The target is a VOC domain-containing protein with this sequence: MKTNIQYTFHHFGIPLQDGAQEGVFSASAGMYTTDNPGKFRVQWHRFTDDSPLHPLLKTVPHVAFKVDDLQQAIEGEEVILGPYEPVDDYFVAVINDAGVPIELIQTGLSDEELWARARSGQGSLYRDAQA

The starting binder is a nanobody, numbered sequentially along its chain: QVQLVESGGGLVQAGGSLRLSCTASGRTSSLNTMAWFRQAPGKEREFLATVSLRRGITYYMDSVKGRFTISRDKGKNTVYLQMDSLKPEDTAVYYCTATERGSIVPDYWGQGTQVTVSS

This is the structural model for those sequences.
Amino acid sequence: MKTNIQYTFHHFGIPLQDGAQEGVFSASAGMYTTDNPGKFRVQWHRFTDDSPLHPLLKTVPHVAFKVDDLQQAIEGEEVILGPYEPVDDYFVAVINDAGVPIELIQTGLSDEELWARARSGQGSLYRDAQA
Amino acid sequence: QVQLVESGGGLVQAGGSLRLSCTASGRTSSLNTMAWFRQAPGKEREFLATVSLRRGITYYMDSVKGRFTISRDKGKNTVYLQMDSLKPEDTAVYYCTATERGSIVPDYWGQGTQVTVSS
């Protein structure tokens, strides 16, 4: 971790291979997401056969951190997804850190507001194009 | 139903400059981000730079930071990639991409434009 960047835990993402087509669908990612409605911030992801996502994202759990400077956080890292802005004022990249996908988020939204979206099934990062 | 059209590719000597442009048309109101990728022969596609269409905020990969500048023409859904201090290793097909709100990967890809940097 870089010493001049604040990293705050946000959530875990768990890839599943059970073939269920359950949750909010992202057509471009070929991915379904189910968010934990309870107290622990966990997402479950299921993938279509043709998902273009990096293999690590489809096979290895990822941990997500909120960062205060995304540009600096990705410097010197192996970026495997993004940076992109899926919703206004919410910037995301995923890096490969020694075989572990680490999601990095820069946003003005509070942690509580972000996870409240996930709990409702309406605020997932990976909403399909109709949402 | 978004179409992306790139232009500005060509042959340039090392140390030279090129400016690529990309225009999005169709149902563009759902787009949140546009970005540039490249693919050199025998290599995987490489993300280069991205710009937020509403706020103009940009991010760059290490390989191009300080040499390439992404920008946008507000209201026209056009983005540019100004490429300065070009090196032979920048030789690739350059792709414009666009990402819809809520999406985490590019939803739309242009056909690509060839950039060749000679030594």
């Amino acid at each position: 971790m870089k010493t001049n960047i604040q990293y705050t835990f946000h959530h875990f993402g768990i890839p599943l291979q059970d073939g269920a087509q359950e949750g909010v669908f992202s057509a471009s990612a070929g991915m379904y997401t189910t968010d934990n409605p309870g107290k622990f911030r966990v997402q479950w992801h299921r993938f279509t056969d043709d998902s273009p996502l990096h293999p690590l994202l489809k096979t290895v759990p990822h941990v997500a951190f909120k960062v205060d400077d995304l540009q600096q956080a990705i410097e010197g890292e192996e970026v495997i997804l993004g940076p992109y802005e899926p919703v206004d004022d919410y910037f995301v990249a995923v890096i490969n850190d020694a075989g572990v996908p680490i999601e990095l988020i820069q946003t003005g939204l509070s942690d509580e507001e972000l996870w409240a979206r996930a709990r409702s099934g309406q605020g997932s990062l990976y909403r399909d194009a109709q949402a | 139903q978004v179409q992306l059209v790139e232009s500005g590719g060509g042959l340039v000597q090392a140390g030279g400059s090129l400016r690529l442009s990309c225009t999005a048309s169709g149902r563009t109101s759902s787009l949140n981000t546009m970005a540039w990728f490249r693919q050199a022969p025998g290599k995987e596609r490489e993300f280069l730079a991205t710009v937020s269409l509403r706020r103009g905020i940009t991010y760059y990969m290490d390989s191009v930071k300080g040499r390439f500048t992404i920008s946008r023409d507000k209201g026209k859904n056009t983005v540019y990639l100004q490429m300065d201090s070009l090196k032979p290793e920048d030789t690739a097909v350059y792709y414009c991409t666009a990402t819809e709100r809520g999406s985490i990967v590019p939803d739309y890809w242009g056909q690509g434009t060839q950039v060749t940097v000679s030594s």

Each reported effect rests on a computer prediction of the complex, so structures and outcomes alike are computed rather than measured.

In the G102F/S103H variant, the binder's predicted hold on the target is weaker than that of the starting design. Both edits lie in CDR3, where G102 forms backbone hydrogen bonds with target P86 and R127, and S103 hydrogen-bonds to target S28. The variant has no reliable pose, so its contacts are unknown, but two rings may crowd a loop that runs this close to the target. The starting design remains the current lead.

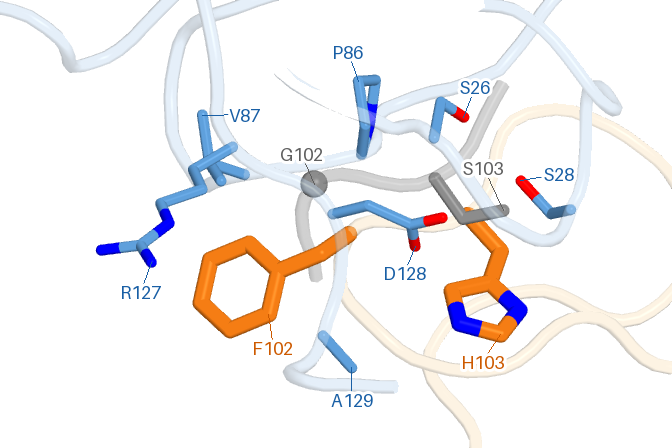
G102F/S103H near target S28, P86 and R127, with old side chains in gray, new ones in orange and target residues in blue. In every panel, a dashed line is a polar contact in that particular model; a bond that most other predictions lack is treated as absent in the text.

The thing to know about T99W is that it strengthens the modelled interaction. T99, in CDR3, has no steady contact with the target, whereas tryptophan reaches target Y84. The backbone of binder I104 also gains a hydrogen bond to target S28, while binder T33 and S103 lose theirs to target E85 and S28, respectively. The new aromatic packing probably outweighs those losses, and T99W is carried forward.

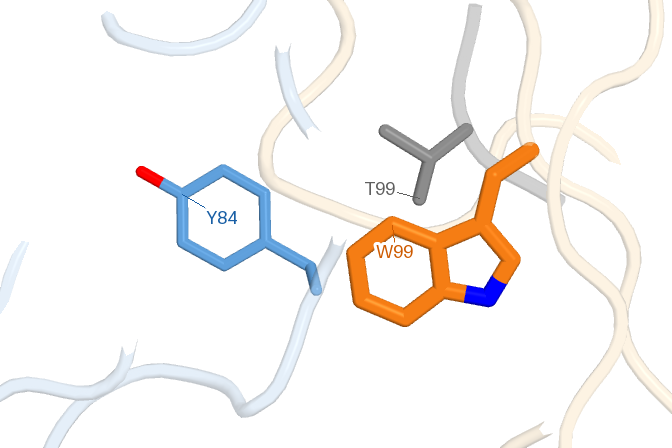
T99W with target Y84.

N32L/T33K, when placed in the current lead, shifts predicted binding sharply for the worse. In CDR1, N32 hydrogen-bonds to the backbone of target E85, and T33 just brushes that residue. Leucine's side chain cannot make this bond, and lysine may be too long for the space. With paired edits and no dependable pose, the blame cannot be divided, and both are dropped.

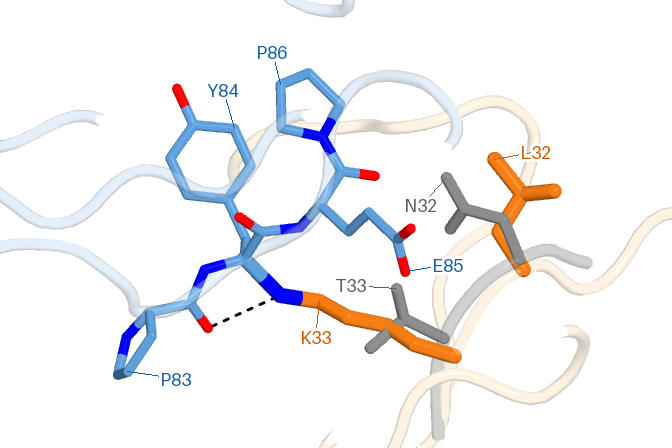
N32L/T33K beside target P83, Y84, E85 and P86.

Predicted affinity for the I104P variant goes up. In CDR3, I104 rests against target A29, L53 and Y84, and its backbone hydrogen-bonds to target S28. Proline gives up that bond but keeps the packing and extends it to target S28 and L81. Its compact ring appears to suit this largely nonpolar patch and may also stiffen the loop. I104P joins the current lead.

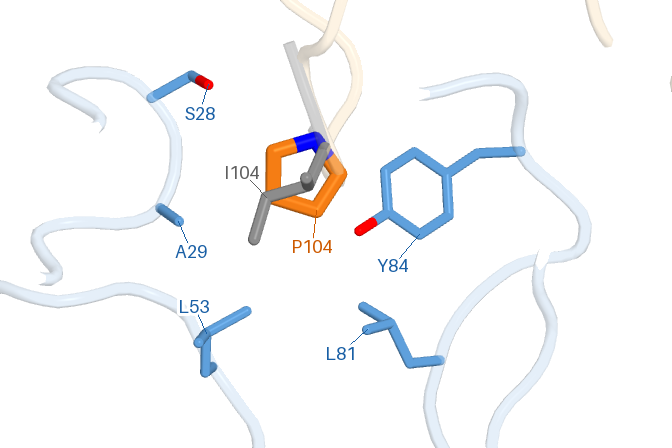
I104P among target S28, A29, L53, L81 and Y84.

In the T58Y variant, the binder's computed hold on the target is much weaker. This CDR2 position only grazes target Q71 with either side chain, so its own contacts do not explain the drop. Nearby, binder framework residues M61 and K65 lose their packing against target V79 and Q71, which suggests that the larger ring disturbs how the framework sits. T58 stays.

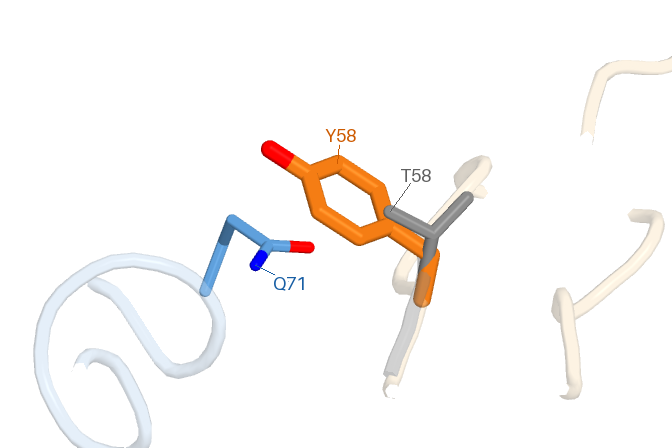
T58Y near target Q71, with the old binder laid onto the new pose.

The thing to know about R54Y/G102M is that it greatly weakens the predicted interaction. In the current lead, R54 of CDR2 forms a salt bridge with target D88, and G102 of CDR3 skims target S28, Y84, E85, P86 and S124. The variant cannot be placed with confidence. Losing the charge may matter, and the earlier G102F/S103H result also fits a lack of room at binder position 102, but neither cause is isolated. Both edits are set aside.

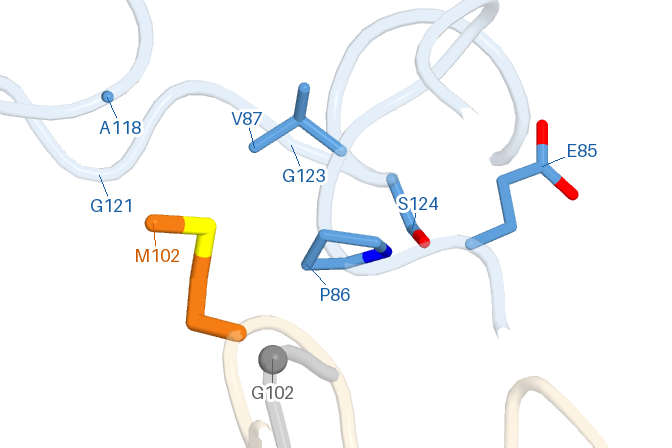
G102M near target E85, P86, V87 and S124.

R55N/R101F, when placed in the current lead, leaves predicted binding about where it was. In CDR2, R55 has only a glancing contact with target D89, and asparagine lies just as lightly against target E85, D89 and F91. In CDR3, R101 forms a salt bridge with target D88, whereas phenylalanine leans on target R127 and hydrogen-bonds to it through its own backbone. The exchanged contacts may roughly cancel. Neither edit is kept.

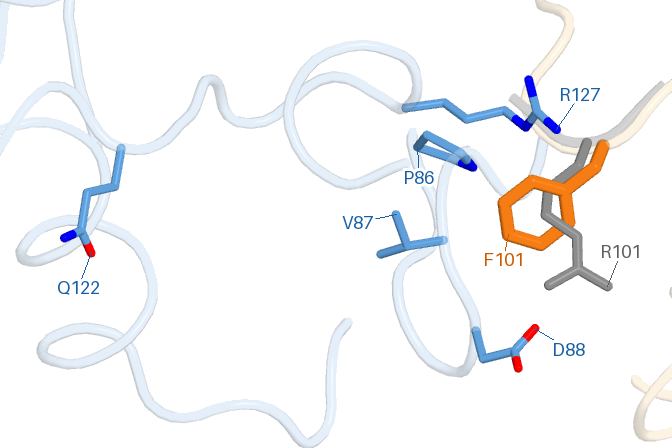
R101F with target P86, D88 and R127.

Predicted affinity for the R54N/R55T variant rises. At CDR2 position 54, a hydrogen bond from asparagine replaces the salt bridge to target D88. At binder position 55, a faint contact with target D89 gives way to a faint one with target F91. These contacts do not readily explain the gain, although shorter polar side chains may settle more easily here than adjacent flexible arginines. The pair is carried forward together.

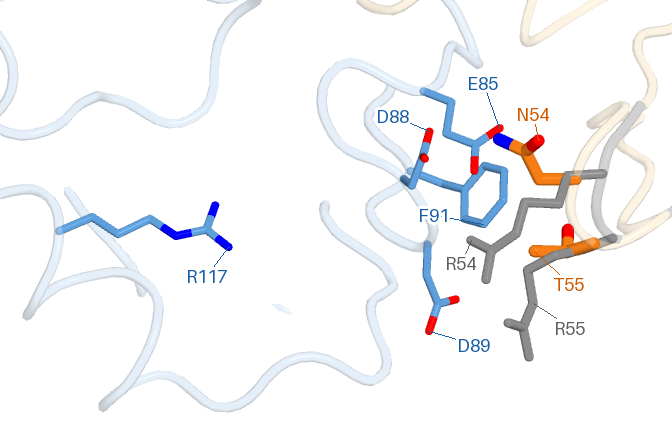
R54N/R55T near target E85, D88, D89 and F91.

In the E100R variant, the binder's modelled hold on the target is essentially unchanged. E100, in CDR3, makes only marginal contact with target R127, and arginine instead hydrogen-bonds to target S28. A new hydrogen bond need not bring a net gain, since its partners must give up water and a long side chain must lose freedom. The current lead keeps E100.

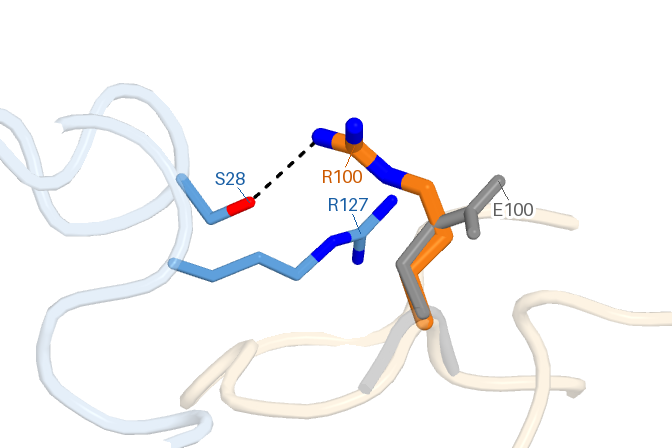
E100R with target S28 and R127.

The thing to know about P104L is that it severely weakens the computed interaction. In the current lead, this CDR3 proline nestles against target S28, A29, L53 and Y84. Leucine keeps target A29 and Y84 and restores the backbone hydrogen bond to target S28, while binder G102 gains a backbone bond to target P86. Yet leucine misses target L53, which both isoleucine and proline have reached. Shape and loop rigidity therefore seem to count for more here than the added bonds. P104 stays.

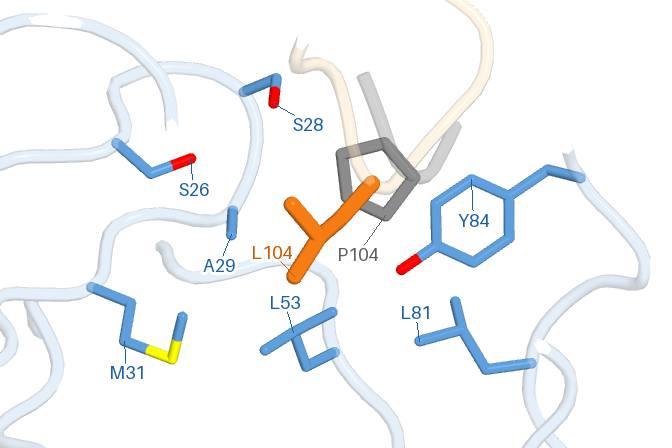
P104L among target S28, A29, L53, L81 and Y84.

N32K, when placed in the current lead, brings a large unfavorable shift in predicted binding. It removes the CDR1 amide that hydrogen-bonds to the backbone of target E85, and no trustworthy pose emerges. Although target E85 and D88 are acidic, a positive charge apparently cannot stand in for a short, well-placed hydrogen-bonding group. This single edit also suggests that losing N32 contributes to the N32L/T33K result. N32 is retained.

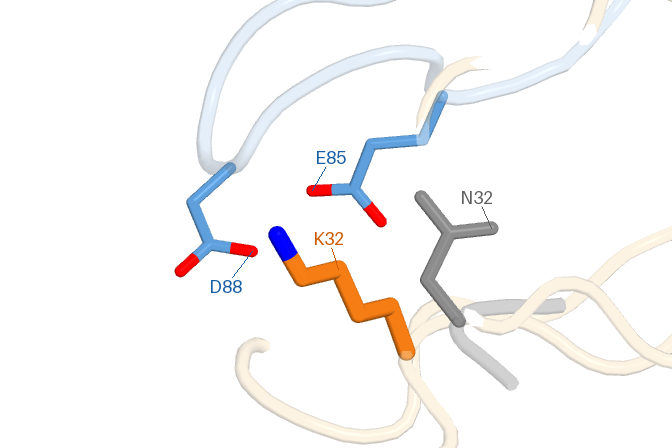
N32K near target E85 and D88.

Predicted affinity for the S52G/S103N variant goes up. In CDR2, S52 hydrogen-bonds to target E85 and sits against target F91, while glycine only grazes them. In CDR3, the lightly engaged S103 becomes an asparagine that hydrogen-bonds to target S26 and S28.

Elsewhere, binder T33 gains packing against target Y84 and a hydrogen bond to the backbone of target E85, and binder T50 bonds to the backbone of target P83. Binder K65 loses its packing and salt bridge with target E75, and binder R101 loses its salt bridge with target D88. Glycine may let the binder settle closer while asparagine reaches farther than serine, but neither edit can be credited alone. Both enter the current lead.

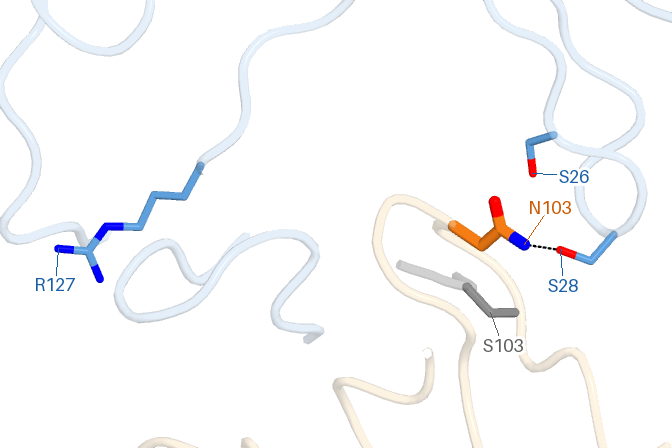
S103N with target S26, S28 and R127.

With E100R made in this new lead, the binder's predicted hold is again about the same. Neither glutamate nor arginine now makes a steady target contact from this CDR3 position, and binder D107 loses a hydrogen bond to target S28 at no evident cost. The charge at binder position 100 seems to matter little, and the edit is not adopted.

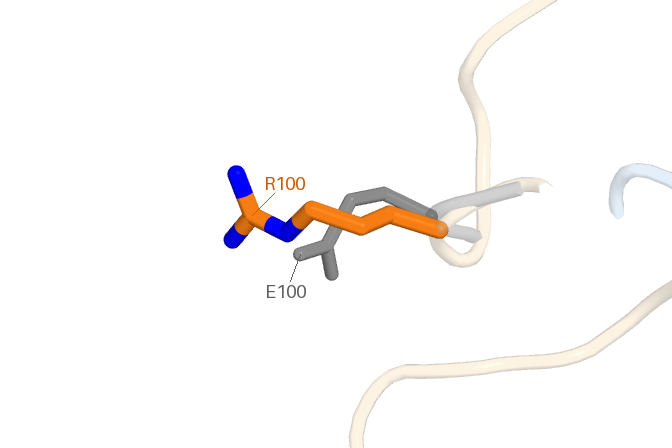
E100R, with no target residue close enough to be drawn.

The thing to know about binder edit L53V is that it leaves the modelled interaction largely alone. Leucine and valine both merely brush target E85 from this CDR2 position, which fits a peripheral role. Binder V105 loses its backbone hydrogen bond to target S28 and its packing against target P52, without a clear penalty. The current lead keeps its leucine.

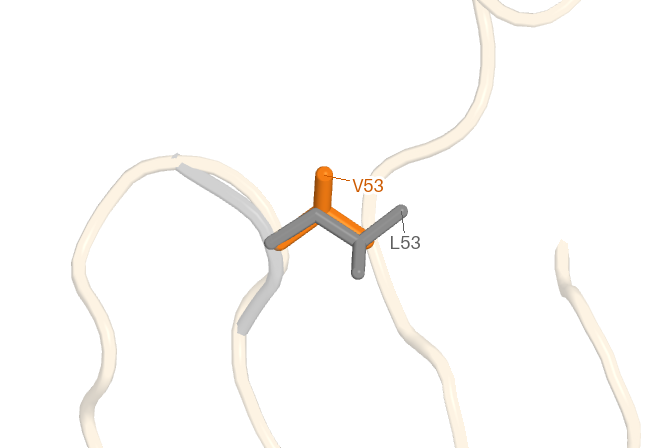
Binder edit L53V, with no target residue near enough to be shown.

N54R, when placed in the current lead, leaves computed binding roughly where it was. Both side chains lie against target D88 from CDR2, asparagine with a hydrogen bond and arginine with a salt bridge. Binder T50 also loses its packing against target F91. Either polar partner seems acceptable, so the earlier gain from R54N/R55T may owe something to T55, although the surrounding sequence has since changed. N54 stays.

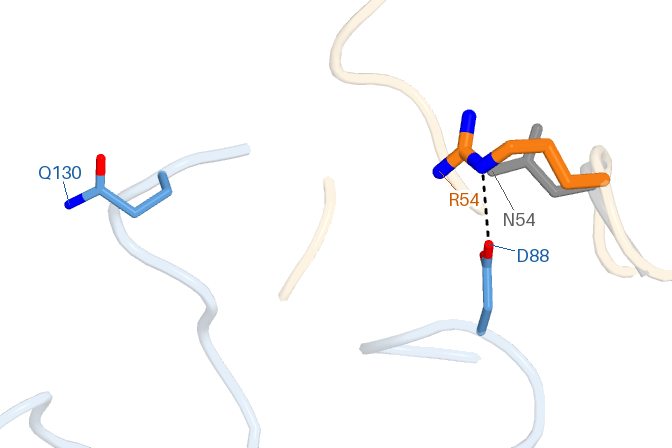
N54R near target D88 and Q130.

Predicted affinity for the P104L/P106G variant falls steeply. In CDR3, leucine again contacts target A29 and Y84 and makes a backbone hydrogen bond to target S28, but it misses target L81, which P104 now reaches. Glycine loses the slight contact of P106 with target S28. Binder N103 loses its bonds to target S26 and S28, and binder M61 leaves target P83, although binder K65 regains its salt bridge with target E75. Removing both prolines probably loosens the loop, but P104L is already costly alone, so the share of P106G is unknown. Neither edit is kept.

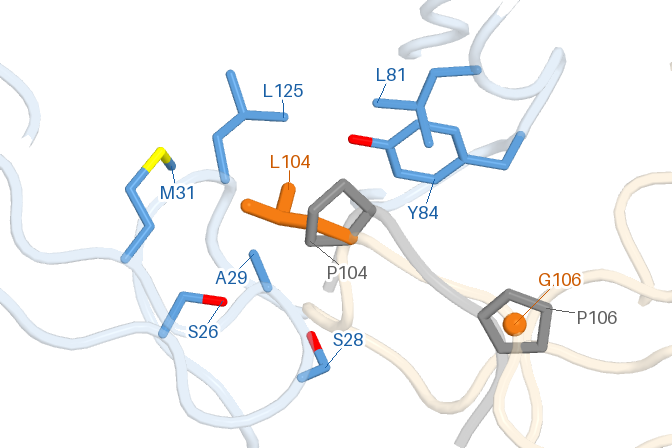
P104L/P106G among target S26, S28, A29, L81 and Y84.

The best design overall carries S52G/R54N/R55T/T99W/S103N/I104P and is predicted, with a confidently modelled interface, to bind far better than the start: QVQLVESGGGLVQAGGSLRLSCTASGRTSSLNTMAWFRQAPGKEREFLATVGLNTGITYYMDSVKGRFTISRDKGKNTVYLQMDSLKPEDTAVYYCTAWERGNPVPDYWGQGTQVTVSS

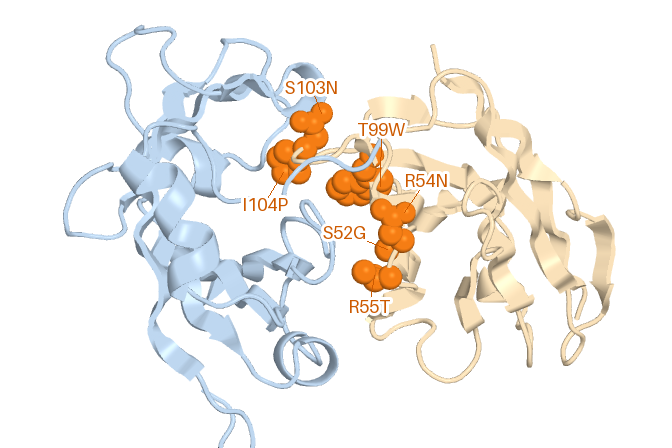
The whole final complex, with the target in pale blue, the binder in pale orange and side chains that differ from the start as orange spheres.

Against this target, the predictions favor a binder that combines nonpolar packing around target P83 and Y84 with short polar side chains nearby. In CDR3, they favor a large aromatic, W99, against target Y84, and a compact, rigid P104 against target A29, L81 and Y84. Single edits support both choices. Beside them, the nonpolar binder residue V105 covers target A29, P52 and L53, while binder N103 hydrogen-bonds to target S26 and S28.

Along the target's acidic loop, the predictions favor keeping binder N32 and T33, which bond to the backbone of target E85. Binder position 54 can meet target D88 with either asparagine or arginine. A minimal G52 and a small polar T55 also belong to the favored binder, though, like N103, they are tested only in pairs. The rest of the interface rests largely on unedited binder residues: F47, T50, I57, Y59 and M61 cover the surface around target P83 and F91, while Y60, D62 and K65 engage the region of target Q71 and E75.

The predictions disfavor leucine at binder position 104, lysine at 32 and tyrosine at 58, and, less certainly, bulky replacements for G102. They give no reward for adding positive charge at binder positions 54 or 100, and they favor close fit over an extra hydrogen bond or salt bridge gained at the expense of packing.